# Antibody substitutions at the surface of an Aphanomyces chromo domain protein

An aspartate, set between a proline and a valine in a short helical turn, distinguishes this site on a chromo domain-containing protein from Aphanomyces. The binder was an antibody Fv. Every structure and binding outcome described here was computed rather than measured.

Target sequence: MLKVKSIAGHKFVPDVKDFMLEVLWEGSEDIESSWEPLQKLRHECPAVVKNYVEGVKKASEGDALRKAMKQGSAKN

Starting antibody: VH: QVQLQQPGAELVKPGASVRLSCKASGYTFTKYGHYWVRQRPGQGLQSIGGILLRFDIINFNERFKTKATLTVDKSSSIAYLQLNSLTSEDSAVYYCTRAPESFGSDGYEYWGQGTLVTVSA VL: DIQMTQTTSSLSASLGDRVTISCRASQDVSRYINWYQQKPDGTVKLLIYYATKLDSGVSSRFSGSGSGTDYSLTIKNLEQEDIATYFCQQYVDSSRTFGGGTKLEIK

Folding the sequences together gives this model.
Amino acid sequence: MLKVKSIAGHKFVPDVKDFMLEVLWEGSEDIESSWEPLQKLRHECPAVVKNYVEGVKKASEGDALRKAMKQGSAKN
Amino acid sequence: QVQLQQPGAELVKPGASVRLSCKASGYTFTKYGHYWVRQRPGQGLQSIGGILLRFDIINFNERFKTKATLTVDKSSSIAYLQLNSLTSEDSAVYYCTRAPESFGSDGYEYWGQGTLVTVSA
Amino acid sequence: DIQMTQTTSSLSASLGDRVTISCRASQDVSRYINWYQQKPDGTVKLLIYYATKLDSGVSSRFSGSGSGTDYSLTIKNLEQEDIATYFCQQYVDSSRTFGGGTKLEIK
């Protein structure tokens, strides 16, 4: 049973119209990281996502992530 | 290891349709986006569109929406581009490509060798 | 569609030179720009993505720059193998429009 260890990075992906978050999985070292949509992870792992977003050092990047989370909550 | 195999040439008559194939190997086909690019003789590259299978997203260049249809065969790992109502203006090399990441965000990193479509006058 | 303009269609330079190829977007593309090299035999290679990032295995003689609507590809220490046509491409929207290309010749 795979558990999210942490989020290692983010990237906006125009084709998906969402951010993709790089997930590091807890467990075996043989488990590769994977990229998952912000809108999926914010519902499945809200605390881990919130913690990552709050730690983003560049303010403009952090603001863009927070806006995307609010926009998804509003269900544009 | 990543390979995109395309037939070298297709000769077709005006008014006909053709379905171009792109056989993928060396990776999990359904995890990646696959895109098509056209190049007419002596001209630049034109994006046609692509399919991002992981997300069931089809992206088209607007000018190709009626000319082209994109499909895949997931079990055989083949991407298809169908071109309709061919004219001499459709004579070109048609490339299939794959993005460098499983979600198709950056550039066309892997390219097939292209299929030369000749519409006989 | 977002239009991408490469006003210089062909460029001549000498071995060892440094050249800059320009690309202008019809609107802000927020650094969502790729650069490609097409060799005379037709083979195409991704050089730069996201305006400035080198694709894996690409020589550091290539670099990208720019922001907003104005972008550039710079090639330093030109080599014979750099004879090619260079294309920019925006990927901010699904049309993924290419520029018209700049053909580089070595004199």
């Amino acid at each position: 049973m795979l558990k999210v260890k942490s989020i290692a990075g983010h990237k906006f992906v125009p084709d998906v119209k969402d951010f993709m978050l790089e997930v590091l999985w807890e467990g075996s070292e043989d488990i590769e990281s994977s990229w998952e949509p912000l809108q999926k992870l914010r519902h499945e792992c809200p605390a881990v996502v919130k913690n990552y977003v709050e730690g983003v050092k560049k303010a403009s990047e952090g603001d863009a992530l927070r806006k995307a989370m609010k926009q998804g909550s509003a269900k544009n | 290891q990543v390979q995109l195999q395309q037939p070298g040439a297709e000769l077709v008559k005006p008014g006909a349709s053709v379905r171009l194939s792109c056989k993928a190997s060396g990776y999990t086909f359904t995890k990646y986006g696959h895109y098509w690019v056209r190049q007419r003789p002596g001209q630049g590259l034109q994006s046609i569109g692509g399919i991002l299978l992981r997300f069931d997203i089809i992206n088209f260049n607007e000018r190709f929406k009626t000319k082209a249809t994109l499909t895949v065969d997931k079990s055989s790992s083949i991407a298809y581009l169908q071109l309709n109502s061919l004219t001499s203006e459709d004579s070109a090399v048609y490339y299939c490509t794959r993005a460098p990441e499983s979600f198709g965000s950056d550039g066309y990193e892997y390219w097939g060798q292209g299929t030369l479509v000749t519409v006989s006058a | 569609d977002i239009q991408m303009t490469q006003t210089t269609s062909s460029l001549s330079a000498s071995l060892g030179d440094r050249v800059t190829i320009s690309c202008r977007a019809s609107q802000d593309v927020s650094r969502y720009i790729n650069w490609y090299q097409q060799k005379p035999d037709g083979t195409v290679k991704l050089l730069i993505y996201y305006a400035t990032k080198l694709d894996s295995g690409v020589s550091s003689r290539f670099s990208g720059s720019g922001s907003g609507t104005d972008y550039s590809l710079t090639i330093k220490n030109l080599e014979q193998e750099d004879i090619a046509t260079y294309f920019c491409q925006q990927y901010v929207d699904s049309s993924r429009t290419f520029g018209g290309g700049t053909k580089l010749e070595i004199k």

Heavy- and light-chain residues carry the prefixes H: and L:, and unprefixed residues belong to the target. Numbering is sequential along each chain.

## Design 1

Following H:N59G in CDR-H2 and H:S105D in CDR-H3, the antibody was predicted to bind less tightly than the starting design. Neither could be placed reliably on the target, so contacts offered no explanation.

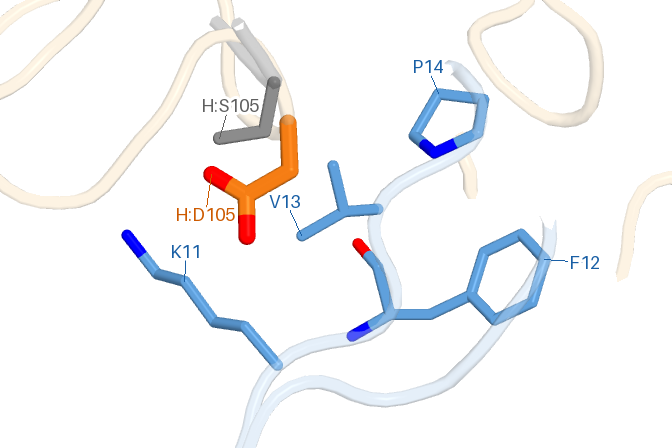
H:S105D near K11, F12, V13 and P14, with the old side chain gray, the new one orange and target residues blue. Dashes in these pictures mark polar contacts in a single prediction; only those that persist from model to model count as bonds in the text.

## Design 2

After H:L52V (CDR-H2), H:G104S and H:D106Q (CDR-H3) and L:Y32L (CDR-L1), predicted binding was worse than at the start. Two side chains shrank and an acid was lost, but the binding mode remained uncertain.

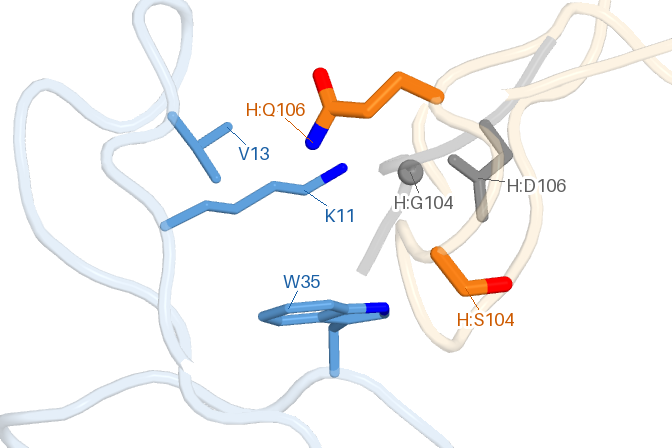
H:G104S and H:D106Q near K11, V13 and W35, with the old binder superposed on the new pose.

## Design 3

The expected effect of H:N59R, H:D106E, L:Y32W and the CDR-L3 substitution L:Y91D on affinity was detrimental. The added charges and larger ring produced no dependable model of the interface.

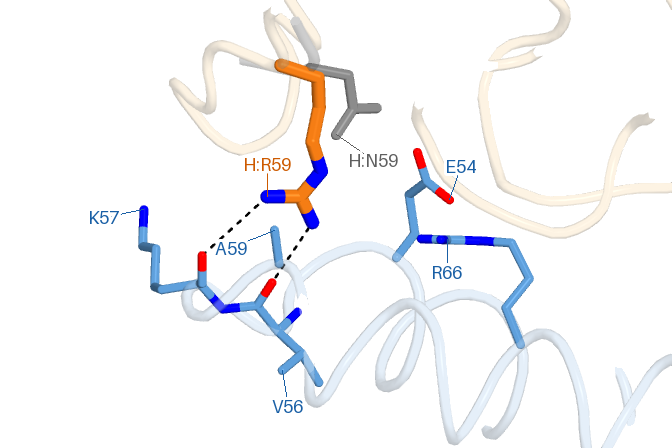
H:N59R near E54, V56, K57, A59 and R66, with the old binder superposed on the new pose.

## Design 4

With H:L52E, H:F55Y, H:F103Y and L:V92I, the antibody was predicted to bind less tightly. Its position was again unresolved, and the starting sequence remained the best design so far.

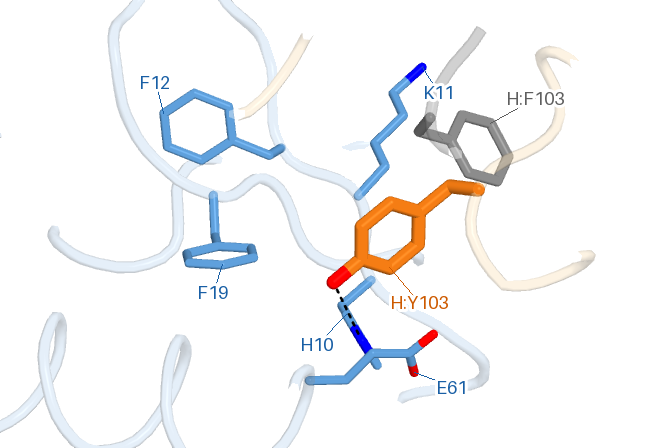
H:F103Y near H10, K11, F12, F19 and E61, with the old binder superposed on the new pose.

## Design 5

After H:P100D and L:V92Y, predicted binding was better than at the start, and both substitutions were kept. Contacts could now be assigned: L:Y92 in CDR-L3 lay against the C-terminal N76, while H:D100 made no consistent contact. Removing proline may have freed CDR-H3 to change shape, but neither substitution was tested alone.

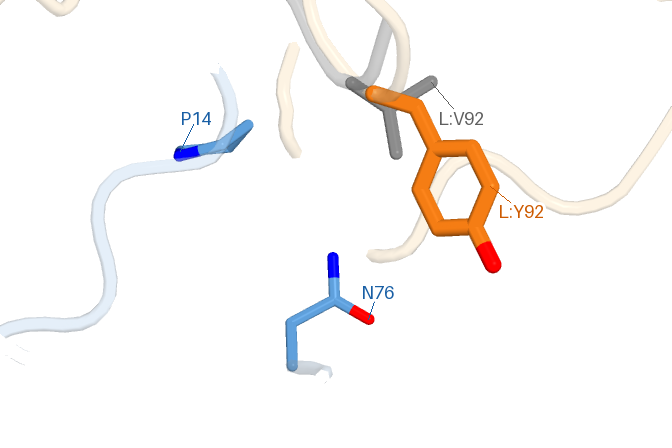
L:V92Y with P14 and N76.

## Design 6

The computed effect of H:F55Y, H:A99L, H:E101V and H:F103K on affinity was beneficial, and all four were carried forward. H:E101 had only grazed K11, whereas valine nestled against V13, V16 and M20, a nonpolar patch plausibly better suited to it than to a carboxylate. H:L99 reached D15, which alanine had not steadily done. H:Y55 still touched V16 but exchanged M20 for P37.

H:K103 merely brushed W35, giving up the phenylalanine's packing against K11, V13, M20 and W35. The pose shifted, bringing H:L52 and H:I57 onto V16. H:R54 lost its hydrogen bond to the W35 backbone and approached the like-charged K40, and L:Y32 left P14.

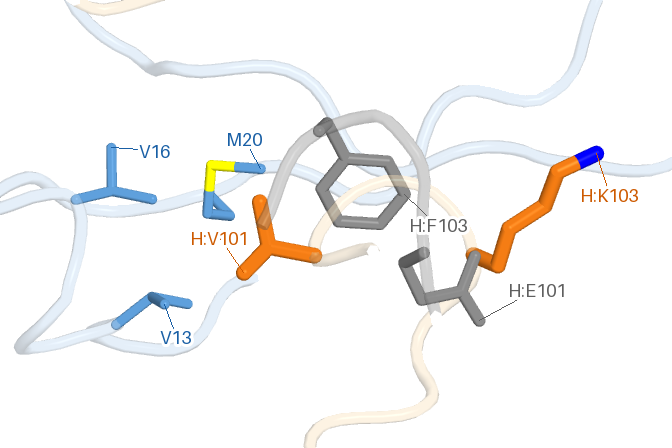
H:F103K and H:E101V near V13, V16 and M20, with the old binder superposed on the new pose.

## Design 7

Following H:R54K, H:N59K, H:V101L and L:Y32F, binding was predicted to be weaker than in design 6. H:K54 preserved the salt bridge to E36, and L:F32 rested on K11. However, H:N59 had hydrogen-bonded to K17 and the D15 backbone, and lysine lost both bonds while placing a positive charge beside K17, a likely cost. H:L101 kept V13 and M20 but lost V16. H:L52 also left V16, and L:R96 no longer packed against D15.

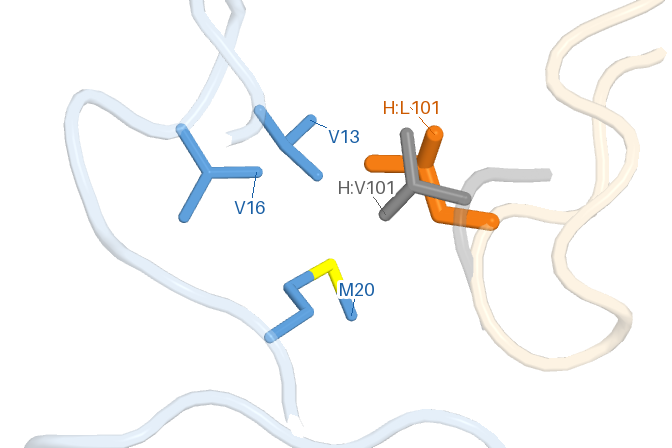
H:V101L with V13, V16 and M20.

## Design 8

After H:Y55T and H:L99R, modelled binding was far worse than that of the best design so far, and no reliable pose remained. The tyrosine had covered V16 and P37, a span probably beyond threonine. Arginine might have paired with D15, which the leucine had touched, but no such interaction could be established.

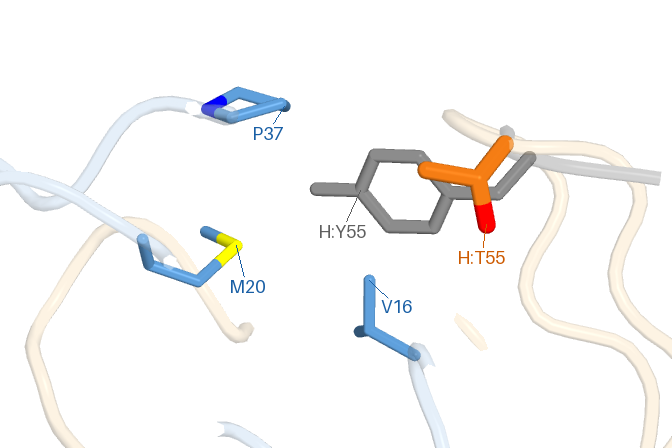
H:Y55T with V16, M20 and P37.

## Design 9

The expected effect of H:L52M and L:S94F on affinity was detrimental. Methionine touched D15 and V16 as leucine had, and phenylalanine in CDR-L3 touched P14 and D15 as serine had. These unchanged partners did not explain the decline.

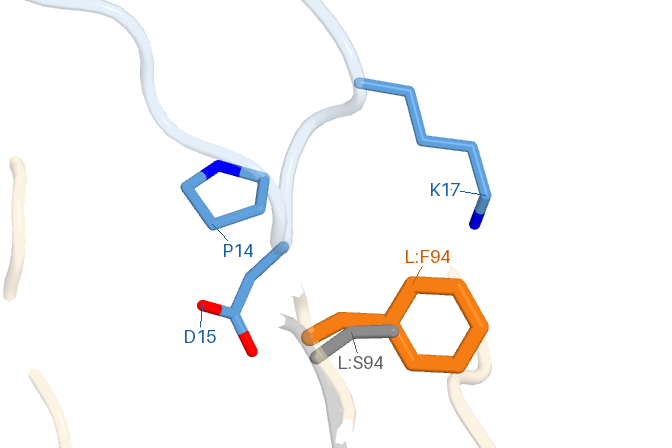
L:S94F with P14, D15 and K17.

## Design 10

With H:L52K, H:Y55L, H:S102Y and H:G104K, the antibody was predicted to bind far less tightly, and its placement became uncertain. Previously, H:L52 and H:Y55 had both packed against V16, H:S102 had formed a main-chain hydrogen bond with W35, and the H:G104 backbone had bonded to K11. Crowding in CDR-H3 or new positive charge near K11 and V16 could have disrupted this arrangement.

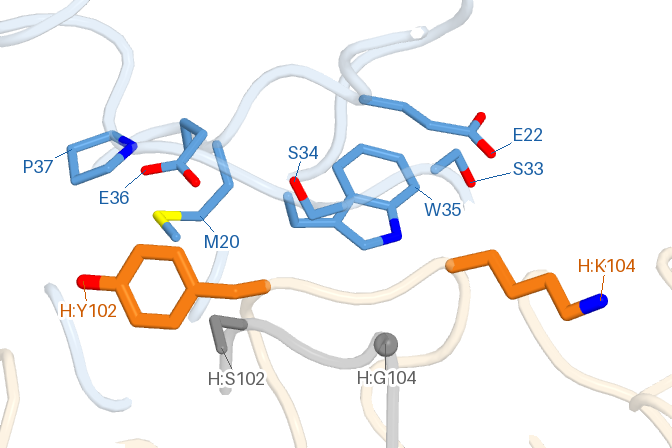
H:S102Y and H:G104K with M20, E22 and S33 to P37.

## Design 11

After H:G104D, H:D106L, H:Y108W and L:D93S, predicted binding was far better than in design 6, and all four were retained. H:L106 traded the aspartate's salt bridge with K11 for packing against V13. H:D104 lost the glycine's backbone bond to K11, but the H:V101 backbone gained one. Like the residues they replaced, H:W108 made no steady contact and L:S93 only grazed P14.

H:Y55 now reached M20 and hydrogen-bonded to the W35 backbone, although it and H:L52 left V16. H:R54 moved clear of K40. Covering V13 and reseating the tyrosine may have outweighed the lost ion pair, but no substitution could be credited alone.

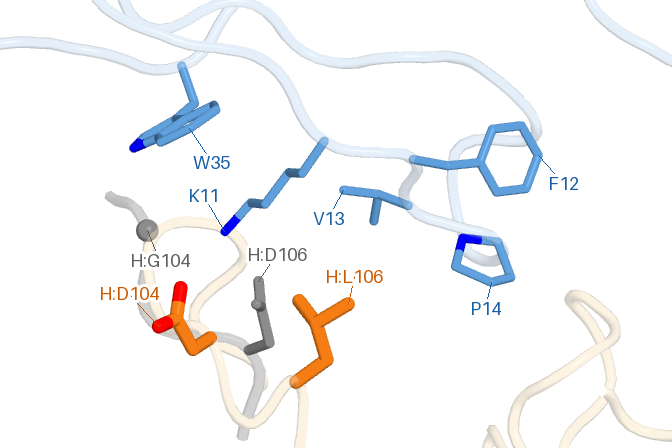
H:D106L and H:G104D with K11, F12, V13, P14 and W35.

## Design 12

The computed effect of H:R54K, H:Y55H, H:N59R and L:Y91D on affinity was strongly detrimental relative to design 11. The shorter histidine kept P37 but lost M20 and the bond to W35. H:R59 retained the bond to the D15 backbone yet brought positive charge against K17, as lysine had earlier. H:K54 still paired with E36, and L:D91, like tyrosine, scarcely met P14. The H:S102 bond to K11 also disappeared, as did the packing of L:Y32 on P14 and L:S94 on D15.

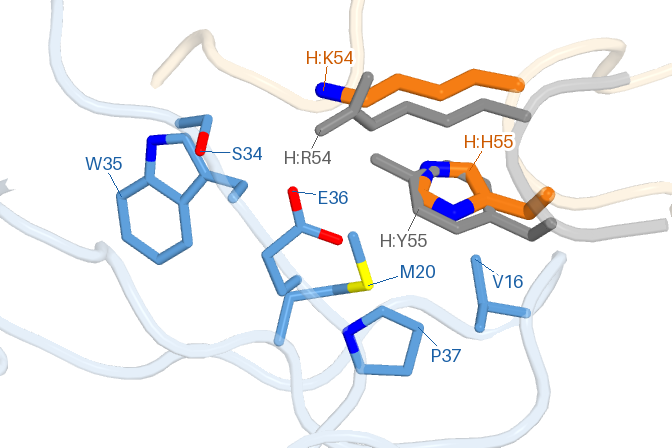
H:Y55H and H:R54K with V16, M20 and S34 to P37.

## Design 13

Following H:D104F, L:Y32S, L:Y91G and L:S94F, the antibody was expected to bind far less tightly, and no trustworthy pose emerged. L:Y32 had lain against P14 and L:S94 against D15 and K17, while H:D104 and L:Y91 had only skimmed the target. Removing two rings near P14 and adding bulk beside D15 may have spoiled the light chain's fit.

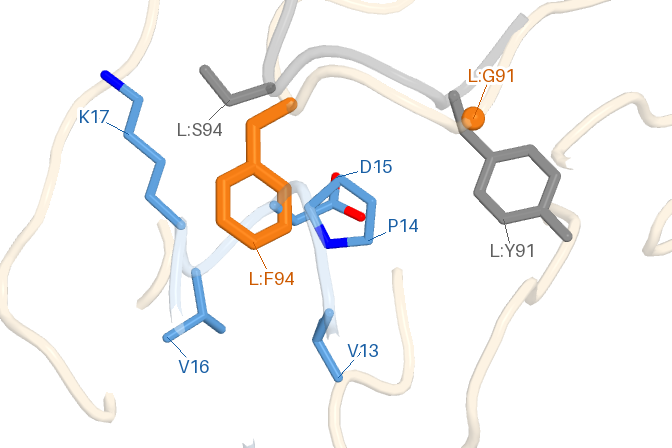
L:S94F and L:Y91G with V13 to K17, the variant superposed on the earlier design's pose.

## Design 14

After H:Y55N and H:L106A, predicted binding was far worse than that of the best design so far. Asparagine touched V16 in place of M20, P37 and the W35 backbone, and alanine lost V13, suggesting that both were too short. H:L52 and H:V101 gained V16, but H:R54 neared K40 again, H:S102 lost its bond to K11 and L:S94 left D15.

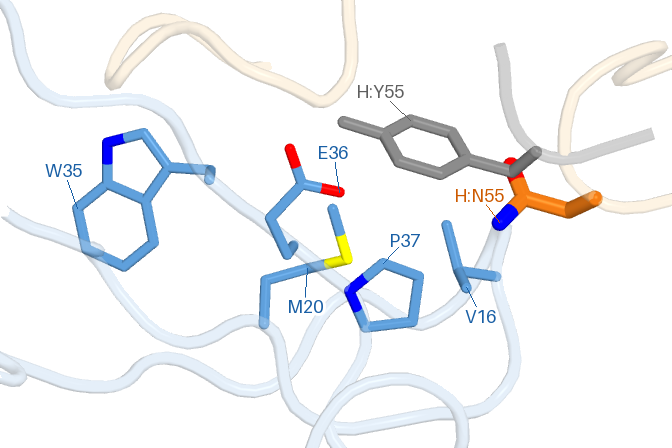
H:Y55N with V16, M20, W35, E36 and P37.

## Design 15

The expected effect of H:Y55S and L:Y32E on affinity was strongly detrimental. Serine touched only V16, forfeiting the tyrosine's packing and hydrogen bond. Glutamate scarcely reached P14, whose nonpolar ring had probably suited an aromatic partner better. H:L106 also left V13, and a new salt bridge between H:K31 and the target's E32 apparently did not compensate.

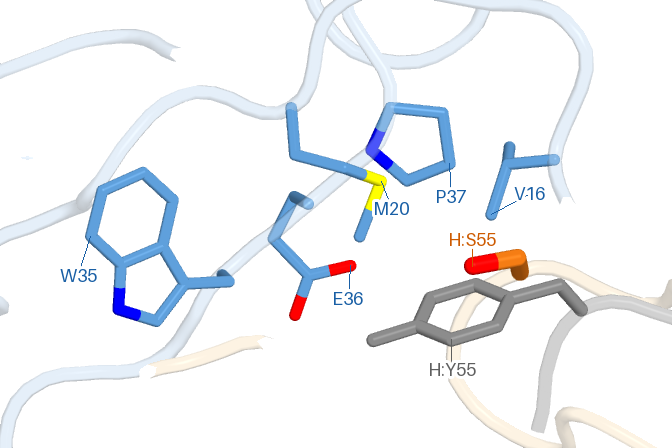
H:Y55S with V16, M20, W35, E36 and P37.

## What the target favored

Design 11, which included the substitutions of designs 5 and 6, was the best overall. Its predicted binding far exceeded that of the starting antibody, although the interface was modelled with only moderate confidence.

Final sequence: VH: QVQLQQPGAELVKPGASVRLSCKASGYTFTKYGHYWVRQRPGQGLQSIGGILLRYDIINFNERFKTKATLTVDKSSSIAYLQLNSLTSEDSAVYYCTRLDVSKDSLGWEYWGQGTLVTVSA VL: DIQMTQTTSSLSASLGDRVTISCRASQDVSRYINWYQQKPDGTVKLLIYYATKLDSGVSSRFSGSGSGTDYSLTIKNLEQEDIATYFCQQYYSSSRTFGGGTKLEIK

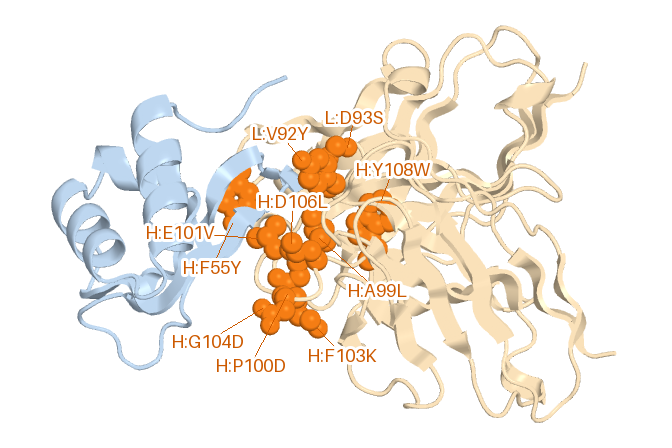
The whole final complex, with the target pale blue, the binder pale orange and side chains differing from the start as orange spheres.

The predictions favored surrounding D15 with polar partners and close packing. H:Y35 supplied a hydrogen bond, L:R96 a salt bridge and H:N59 a bond to the backbone, while H:L52, H:L99 and the small L:S94 packed alongside. Neighboring nonpolar residues were matched by aliphatic or aromatic side chains: H:V101 and H:L106 on V13, H:I57 on V16 and L:Y32 on P14. Tyrosine at H:55 spanned M20 and P37 while bonding to the W35 backbone, and a positive residue at H:54 paired with E36. K11 was held by the backbone of H:101 to H:103, without needing a salt bridge from H:106.

The predictions disfavored smaller residues at H:55, positive charge at H:59 beside K17, loss of the ring at L:32 and phenylalanine at L:94. These preferences remained inferences, because each substitution was made together with others.